# An antibody Fv against a PadR-like regulator

## The starting design and how it sat

The starting design was an antibody Fv modelled against a PadR-like family transcriptional regulator from Bacillaceae. All structures and binding outcomes described here came from computation, and none was measured.

Target sequence: MEKRLSKLKNHMDKTIFKDLDFSERHRSAVFQVIEKEEKKEEDVFRAVLQLLVKEKTGVQLAKLLRARGIKKFDNNEGFLYTTLHRLELKGYLAANWNEKGEKRYQLNRRGKRLLARRERNVIKQGDLKLWLEVTANE

Starting design: VH: QVQLQQSDAELVKPGASVKISCKASGYTLTYHPIHWAKQKPEQGLEWIGYIFSDGAFTKYNEKFKGKATLTADKSSSTAYMQLNSLTSEDSAVYFCKRDGFKHWGQGTTLTVSS VL: DIQMTQSPASLSVSVGETVTITCRASENINNQLAWYQQKQGKSPQLLVYAASNLADGVPSRFSGSGSGTQYSLKINSLQSEDFGSYYCQHYQTSVLTFGGGTRLEIK

Backbone model:
């Protein structure tokens, strides 16, 4: 989804809008679709960060995201686990294990700063790009 | 009741390849990394690498690049390690292990002998 | 990758003695350290997790301590069944590394 949205935006900006005589109504409709999809990704990104302020297993996180109406990971919990692993590798999550050996994820200090920027609407270059990279399908 | 069950001991000739299996039960294999370690007789444990998400992620100790290949099969809940171009230096017990501290396979003894 | 340095490599001791095995990490591992005992022919068995928590069924003569980059396993009043090898392992990251091991032999 994220990759197709990016490709659509580039296609429309570079080939269709420049080579075609588009009306203001058609151009406005394309911008509205792009803005709506970016807002959906921001909402998911923020929800994942918010829910990981306190330790959660992948199962707990999946349930809480579903309870918030987020469908990005529905019927694909494996996709959630790969997203979590990528965030860990990039240095935004810590993992901890309890006495039973259950793995729990939590924001580290860098992840908490990222959440603080999202909640204050502070724009830092690459924050949305980070989310799109960690949720990319290969 | 997480359990990692490894394949039986192998006796193989130099130059051959072998594939050691690690069957996981009690959890979904592709949701957690599986690590592999080597232990020669009377020696310490040596990390080989890990596999996660059916091969979407792998990482190898540089010493074992080209020697070991890690794969997994989600449908059988089994991780595999293939060892190539075997020599007597590859004779060891090989363990699979889940991430964290708790779950180990029982070990697979590999003997490379002419 | 986080390097684990374990010492001593081997130790020859008598029953009843107290031993200390140390493990140093190349960077902070936030107490995410396990100690294992390994008997010959067996897989490693958990003694301590989270640096200081004794695993179920482990005798109280074993204790773990430390923080940051410096960790220790102590065995008070060594028993004959305590022979074997001991390993530390961090689980701070997805790359698990082990100390070089300590072989504990009877004198």
């Amino acid at each position: 989804m994220e990759k197709r949205l990016s490709k659509l935006k580039n296609h429309m900006d570079k080939t269709i809008f420049k080579d075609l005589d588009f009306s203001e109504r058609h151009r406005s409709a394309v911008f509205q679709v792009i803005e709506k999809e970016e807002k959906k990704e921001e909402d998911v990104f923020r929800a994942v960060l918010q829910l990981l302020v306190k330790e959660k297993t992948g199962v707990q996180l999946a349930k809480l995201l579903r309870a918030r109406g987020i469908k990005k990971f529905d019927n694909n919990e494996g996709f959630l686990y790969t997203t979590l692993h990528r965030l860990e590798l990039k240095g935004y999550l810590a993992a901890n294990w309890n006495e039973k050996g259950e793995k729990r994820y939590q924001l580290n200090r860098r992840g908490k700063r990222l959440l603080a920027r999202r909640e204050r609407n502070v724009i830092k270059q690459g924050d949305l790009k980070l989310w799109l990279e960690v949720t990319a399908n290969e | 009741q997480v359990q990692l069950q490894q394949s039986d001991a192998e006796l193989v000739k130099p130059g051959a390849s072998v594939k050691i299996s690690c069957k996981a039960s009690g959890y979904t294999l592709t949701y957690h990394p599986i690590h592999w370690a080597k232990q020669k007789p009377e020696q310490g444990l040596e990390w080989i690498g890990y596999i996660f998400s059916d091969g979407a992620f792998t990482k190898y100790n540089e010493k074992f690049k080209g020697k070991a290949t890690l794969t997994a099969d989600k449908s059988s809940s089994t991780a595999y390690m293939q060892l190539n171009s075997l020599t007597s230096e590859d004779s060891a017990v090989y363990f699979c292990k889940r991430d964290g501290f708790k779950h180990w396979g029982q070990g697979t003894t590999l003997t490379v002998s002419s | 990758d986080i390097q684990m340095t374990q010492s001593p490599a081997s130790l020859s001791v008598s029953v009843g003695e107290t031993v200390t095995i140390t493990c140093r990490a190349s960077e902070n591992i936030n107490n995410q350290l396990a100690w294992y005992q390994q008997k010959q022919g067996k897989s490693p068995q958990l003694l301590v997790y989270a640096a200081s928590n004794l695993a179920d069924g482990v005798p109280s003569r074993f204790s773990g301590s430390g923080s940051g980059t410096q960790y220790s396993l102590k065995i008070n009043s060594l028993q004959s069944e305590d022979f074997g090898s001991y390993y530390c392992q961090h689980y701070q990251t997805s790359v698990l590394t082990f100390g070089g091991g300590t072989r504990l032999e009877i004198k």

Binder residues are labelled VH or VL and numbered sequentially along each chain.

VH CDR1 and CDR2 covered a largely helical patch. VH Tyr31 lay against target Glu77, Gly78 and Tyr81, VH Phe52 against target Tyr81, Thr82 and His85, and VH Phe57 against target Thr82, His85, Arg86 and Leu89. VH Tyr50 hydrogen-bonded to target His85.

VH CDR3 faced the target's strands and their connecting loop. VH Asp99, VH Phe101 and VL Tyr91 gathered around target Trp97, while VH Arg98, VH Lys102 and VL Gln32 hydrogen-bonded to the target's backbone.

In each round, a script mutated the best design so far, called the reference.

## The helical patch and the strands

Round 1 combined VH Tyr31Leu with VH Phe52Leu, and computed binding went down sharply. The two rings had covered the target from Glu77 to His85, and the variant could not be placed reliably. Leucine is hydrophobic but lacks a broad, flat face, which may have mattered at either site.

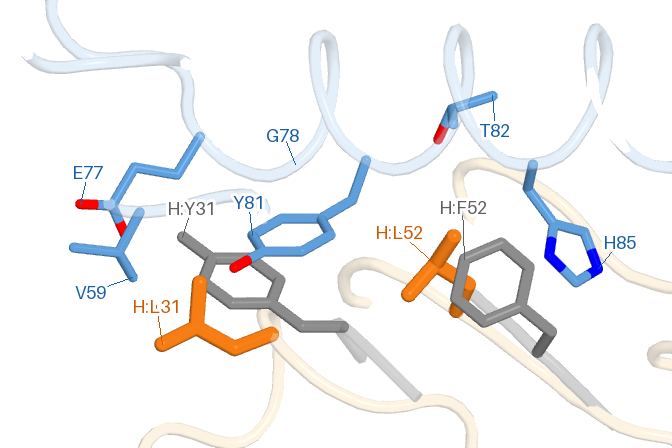
VH Tyr31Leu and VH Phe52Leu near target Glu77, Tyr81, Thr82 and His85, with old side chains gray, new ones orange and target residues blue. Throughout, dashed lines are the polar contacts of just the one model drawn; only those that persist from model to model count as bonds in the text.

Round 2 paired VH Lys102Ser with VL Gln32Gly and was predicted to be very harmful. The lysine had hydrogen-bonded to the backbone of target Glu99 and lain along Lys100 and Gly101. The glutamine had bonded to the backbone of target Ala95 and touched Asn96. No dependable pose emerged, perhaps because the replacements lacked the reach, though their effects could not be separated.

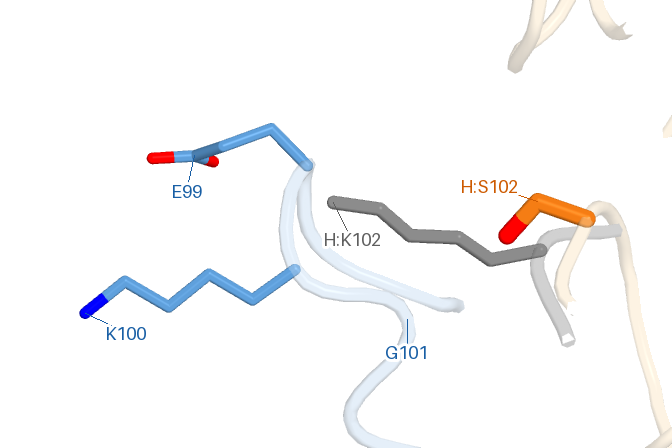
VH Lys102Ser beside target Glu99, Lys100 and Gly101.

In round 3, VH Tyr31His left computed binding about the same. Histidine stayed against target Glu77 and Tyr81, lost Gly78 and added a hydrogen bond to Tyr81. Elsewhere, contact with target Gly101 passed from VH Lys102 to VH Phe101. A smaller, polar ring seemed an even trade, and the reference kept tyrosine.

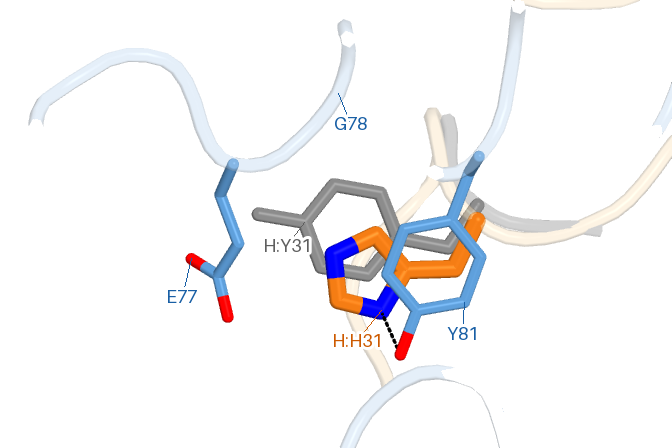
VH Tyr31His with target Glu77, Gly78 and Tyr81.

Round 4, VH Phe101Ser, made the design far less likely to bind, by the model. Phenylalanine had rested against target Trp97, whereas the serine variant had no trustworthy placement. A small hydroxyl side chain probably could not replace a ring against the large indole surface.

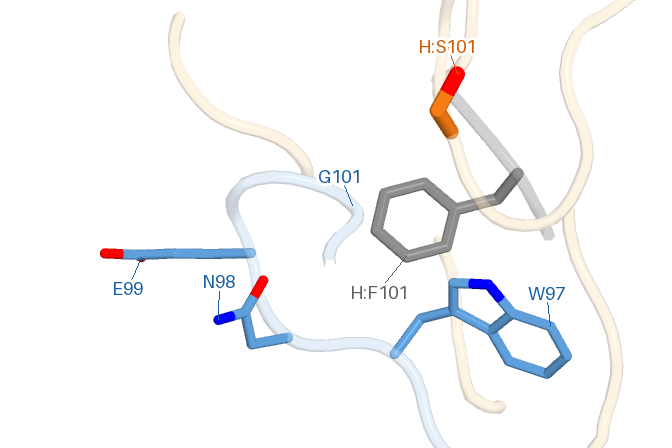
VH Phe101Ser, laid onto the earlier pose, near target Trp97, Asn98, Glu99 and Gly101.

Round 5 tried VH Phe52Ser, and computed binding fell steeply. Without the ring that had met target Tyr81, Thr82 and His85, the model could not settle on a complex. This single mutation suggested that covering that part of the helix mattered in its own right.

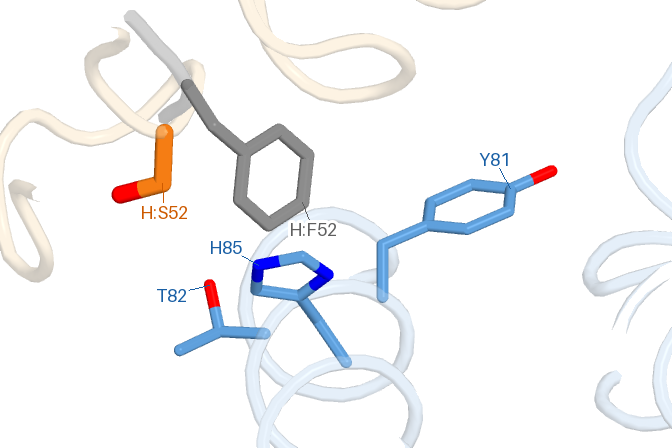
VH Phe52Ser facing target Tyr81, Thr82 and His85.

## The CDR3 loops and VH CDR2

VL Val95Thr, in round 6, was predicted to be harmless but brought no gain, and it was not kept. Neither residue made lasting contact with the target, which may explain why a similarly shaped, more polar side chain changed so little.

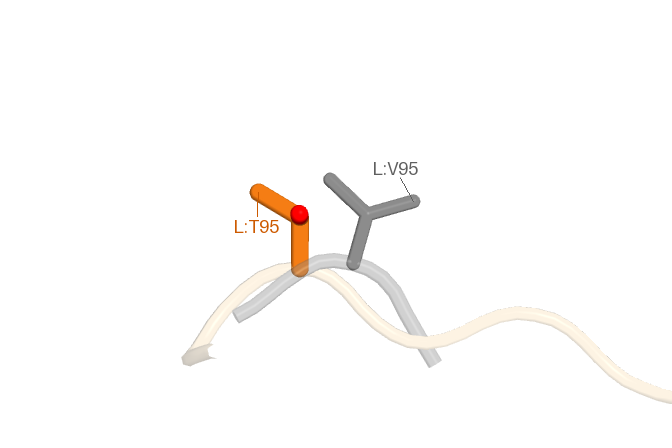
VL Val95Thr, with no target residue near enough to draw.

Round 7 brought together VH Asp99Ser and VH Phe101Leu, a pair predicted to be strongly harmful. Both original residues had touched target Trp97, and the aspartate had formed a salt bridge with target Lys103. The variant's pose was uncertain. Losing the charge pair, the ring or both could have been responsible.

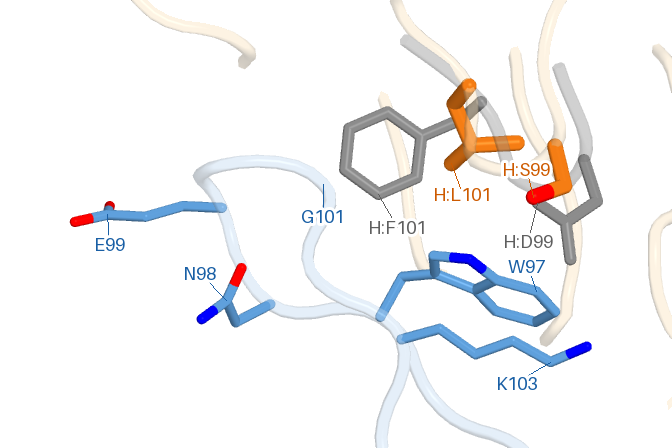
VH Asp99Ser and VH Phe101Leu, laid onto the earlier pose, near target Trp97 and Lys103.

With VH Phe52Gln in round 8, computed binding dropped a long way. No credible arrangement replaced the ring's contacts with target Tyr81, Thr82 and His85. Glutamine is longer than serine, so length alone seemed insufficient at a site that apparently favored a nonpolar surface.

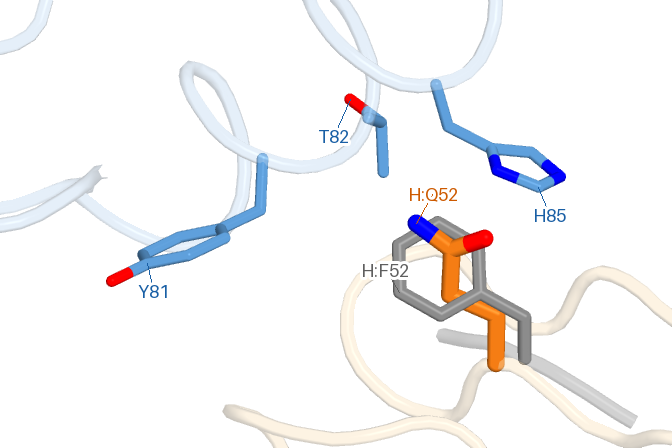
VH Phe52Gln, laid onto the earlier pose, by target Tyr81, Thr82 and His85.

Round 9 tested VH Lys102Asn, which the model rated much less likely to bind. Lysine can lay its hydrocarbon stem along a loop while its amine donates a hydrogen bond, here to the backbone of target Glu99. Asparagine is also a donor, but it is shorter and uncharged, and either difference might explain why this variant found no clear pose.

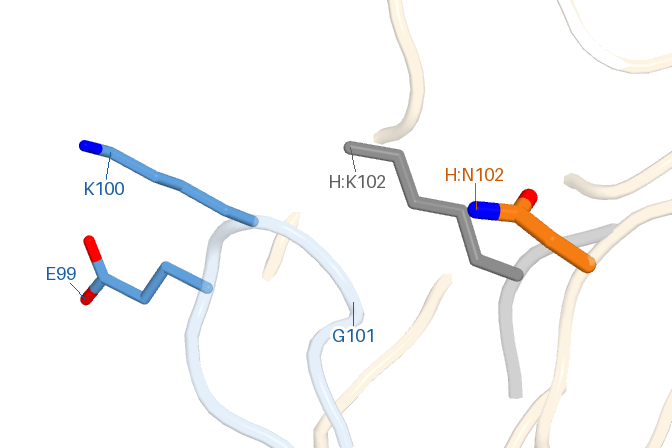
VH Lys102Asn next to target Glu99, Lys100 and Gly101.

Round 10 introduced VH Asp54Asn, and computed binding went up. Neither side chain touched the target consistently, so the contacts did not explain the gain. The mutation removed a negative charge with little change in shape, making a longer-range electrostatic effect one possibility. This variant replaced the starting design as the reference.

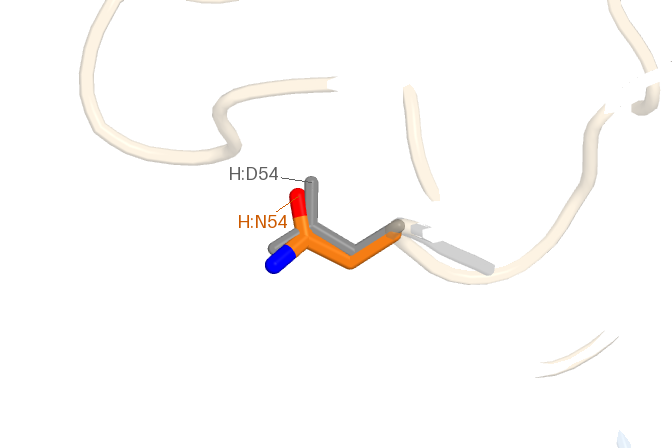
VH Asp54Asn, with no target residue within drawing distance.

## Around the CDR1 and CDR3 loops

In round 11, VL Gln32Lys was predicted to be neutral and was not carried forward. In the reference, glutamine hydrogen-bonded to target Asn96 and the backbone of Ala95. Lysine kept only the Ala95 bond, while VH Arg98 regained its bond to the backbone of target Gly101. Another long donor apparently served about as well.

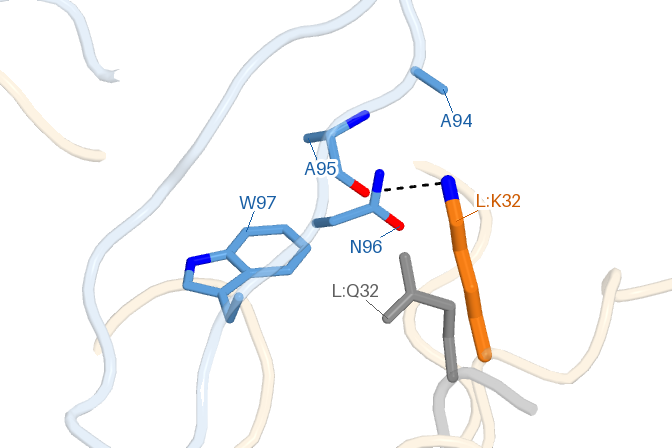
VL Gln32Lys alongside target Ala94, Ala95, Asn96 and Trp97.

Round 12 combined VH Tyr31Asp with VH Gly100Glu, and computed binding went far down. The tyrosine had met target Glu77, Gly78 and Tyr81, and the glycine had only grazed target Trp97. Aspartate may have been repelled by Glu77, or glutamate may have crowded Trp97. With two mutations and no reliable pose, both ideas remained conjecture.

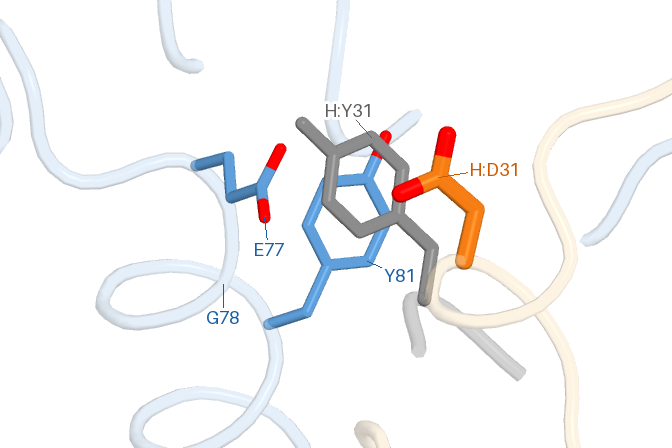
VH Tyr31Asp, laid onto the earlier pose, near target Glu77, Gly78 and Tyr81.

Round 13 joined VH Tyr31His to VL Thr93Pro and was predicted to be helpful. Histidine again touched target Glu77 and Tyr81 and hydrogen-bonded to the latter. Proline settled against target Glu88 and Leu89, where threonine had made no stable contact. VH Arg98 gained its bond to the backbone of target Gly101, while VH Phe57 lost target Leu89 and VL Gln32 lost its bond to target Asn96.

Because histidine alone had been neutral, proline's rigid, nonpolar ring was the likelier source of the gain, although it was never tested separately. Both mutations entered the reference.

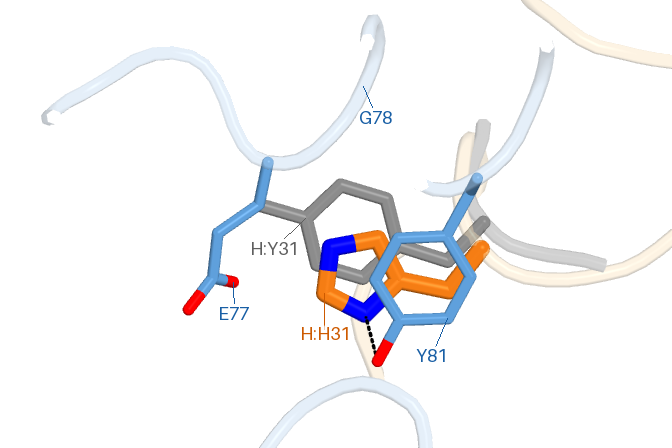
VH Tyr31His beside target Glu77, Gly78 and Tyr81.

## VH CDR2 and the VL side of the interface

Round 14 tried VH Phe52Leu alone, and the design became less likely to bind, by the model. Leucine held target His85 but gave up Tyr81 and Thr82. Nearby, VH Phe57 lost target Thr82 and Arg86 and regained Leu89. The penalty was milder than serine or glutamine had incurred on an earlier reference, suggesting that a nonpolar side chain did part of the job and the ring supplied the full coverage. Phenylalanine stayed.

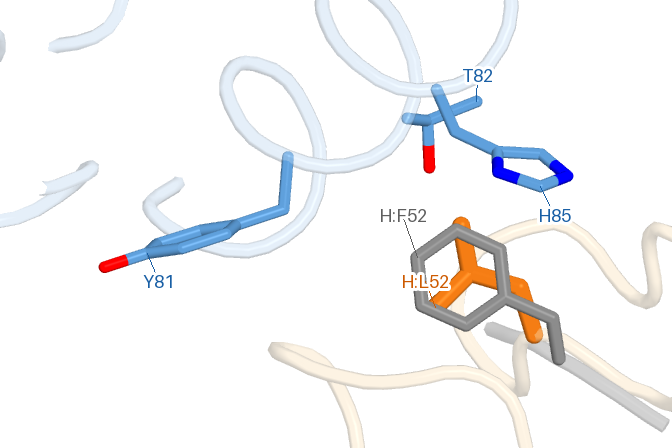
VH Phe52Leu opposite target Tyr81, Thr82 and His85.

VL Tyr49Trp, in round 15, made no real difference to computed binding. This framework tyrosine had leaned on target Glu99. Tryptophan reached Asn98 as well, and VH Phe57 recovered target Leu89. Added contact did not amount to a better design, so the reference was unchanged.

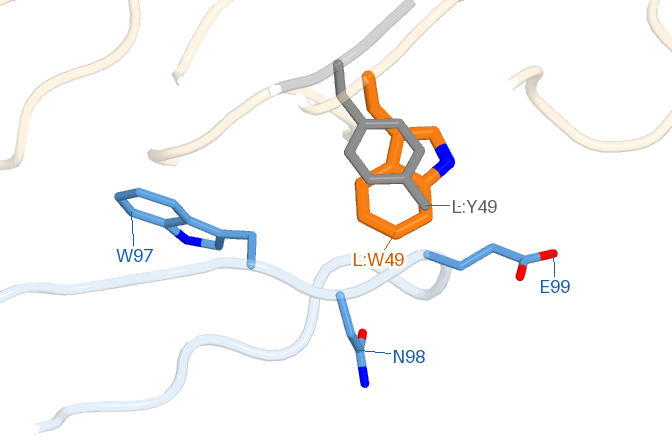
VL Tyr49Trp near target Trp97, Asn98 and Glu99.

Round 16 tested VL Tyr49Leu, which was predicted to be severely harmful. Leucine had no persistent contact with the target, the pose shifted, and VH Lys102 came away from target Lys100 and Gly101. Since tyrosine and tryptophan had fared alike, an aromatic ring here probably helped seat the target's loop against VH CDR3.

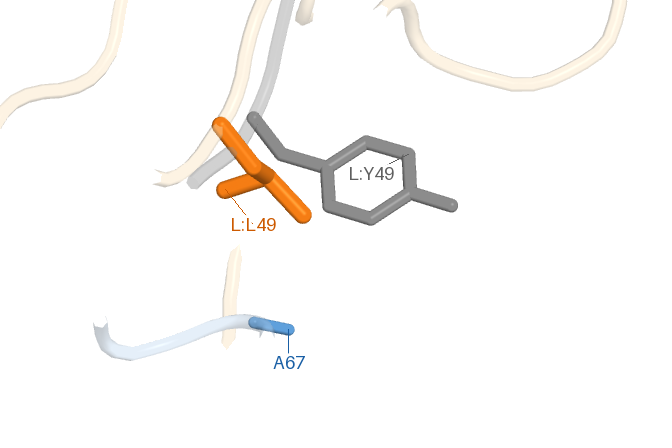
VL Tyr49Leu, with the old binder laid onto the new pose, near target Ala67.

In round 17, VL Ser94Asp raised computed binding and was kept. Serine had only brushed target Leu89, whereas aspartate rested against it. The fuller contact may have helped, but a carboxylate is no natural partner for leucine, so this was at best a partial explanation.

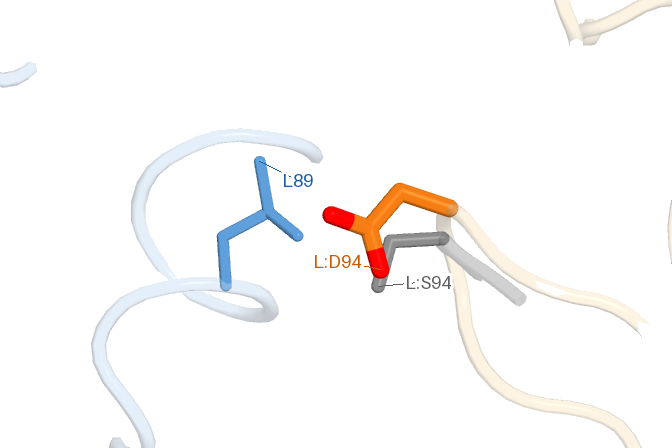
VL Ser94Asp beside target Leu89.

## The whole interface

The best design carried VH Tyr31His, VH Asp54Asn, VL Thr93Pro and VL Ser94Asp. By the model, it was far more likely to bind than the starting design, and its interface was predicted with confidence.

Final design: VH: QVQLQQSDAELVKPGASVKISCKASGYTLTHHPIHWAKQKPEQGLEWIGYIFSNGAFTKYNEKFKGKATLTADKSSSTAYMQLNSLTSEDSAVYFCKRDGFKHWGQGTTLTVSS VL: DIQMTQSPASLSVSVGETVTITCRASENINNQLAWYQQKQGKSPQLLVYAASNLADGVPSRFSGSGSGTQYSLKINSLQSEDFGSYYCQHYQPDVLTFGGGTRLEIK

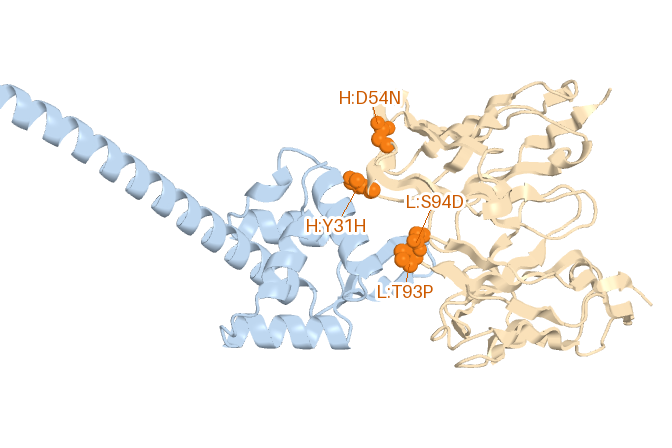
The final complex, with the target pale blue, the binder pale orange and side chains that differ from the start shown as orange spheres.

On the target's helix, the predictions favored rings. Phenylalanine was the best residue tried at VH 52, covering target Tyr81, Thr82 and His85 alongside the unmutated VH Tyr50 and VH Phe57. Either tyrosine or histidine suited VH 31, against target Tyr81.

At the strands and loop, they favored an aromatic VH Phe101 against target Trp97, the long, positive VH Lys102 reaching the backbone of target Glu99, and tyrosine or tryptophan at VL 49. The salt bridge from VH Asp99 to target Lys103 looked worth preserving, though it was never tested alone. VL 32 accepted glutamine or lysine and was not among the final contacts.

The predicted gains came around this core, with neutral asparagine at VH 54, aspartate at VL 94 and probably proline at VL 93, the last two meeting target Leu89. The predictions argued against trading the rings at VH 52, VH 101 or VL 49 for smaller or polar nonaromatic side chains, against short, neutral replacements for VH Lys102, and against placing acids at VH 31 and VH 100 together.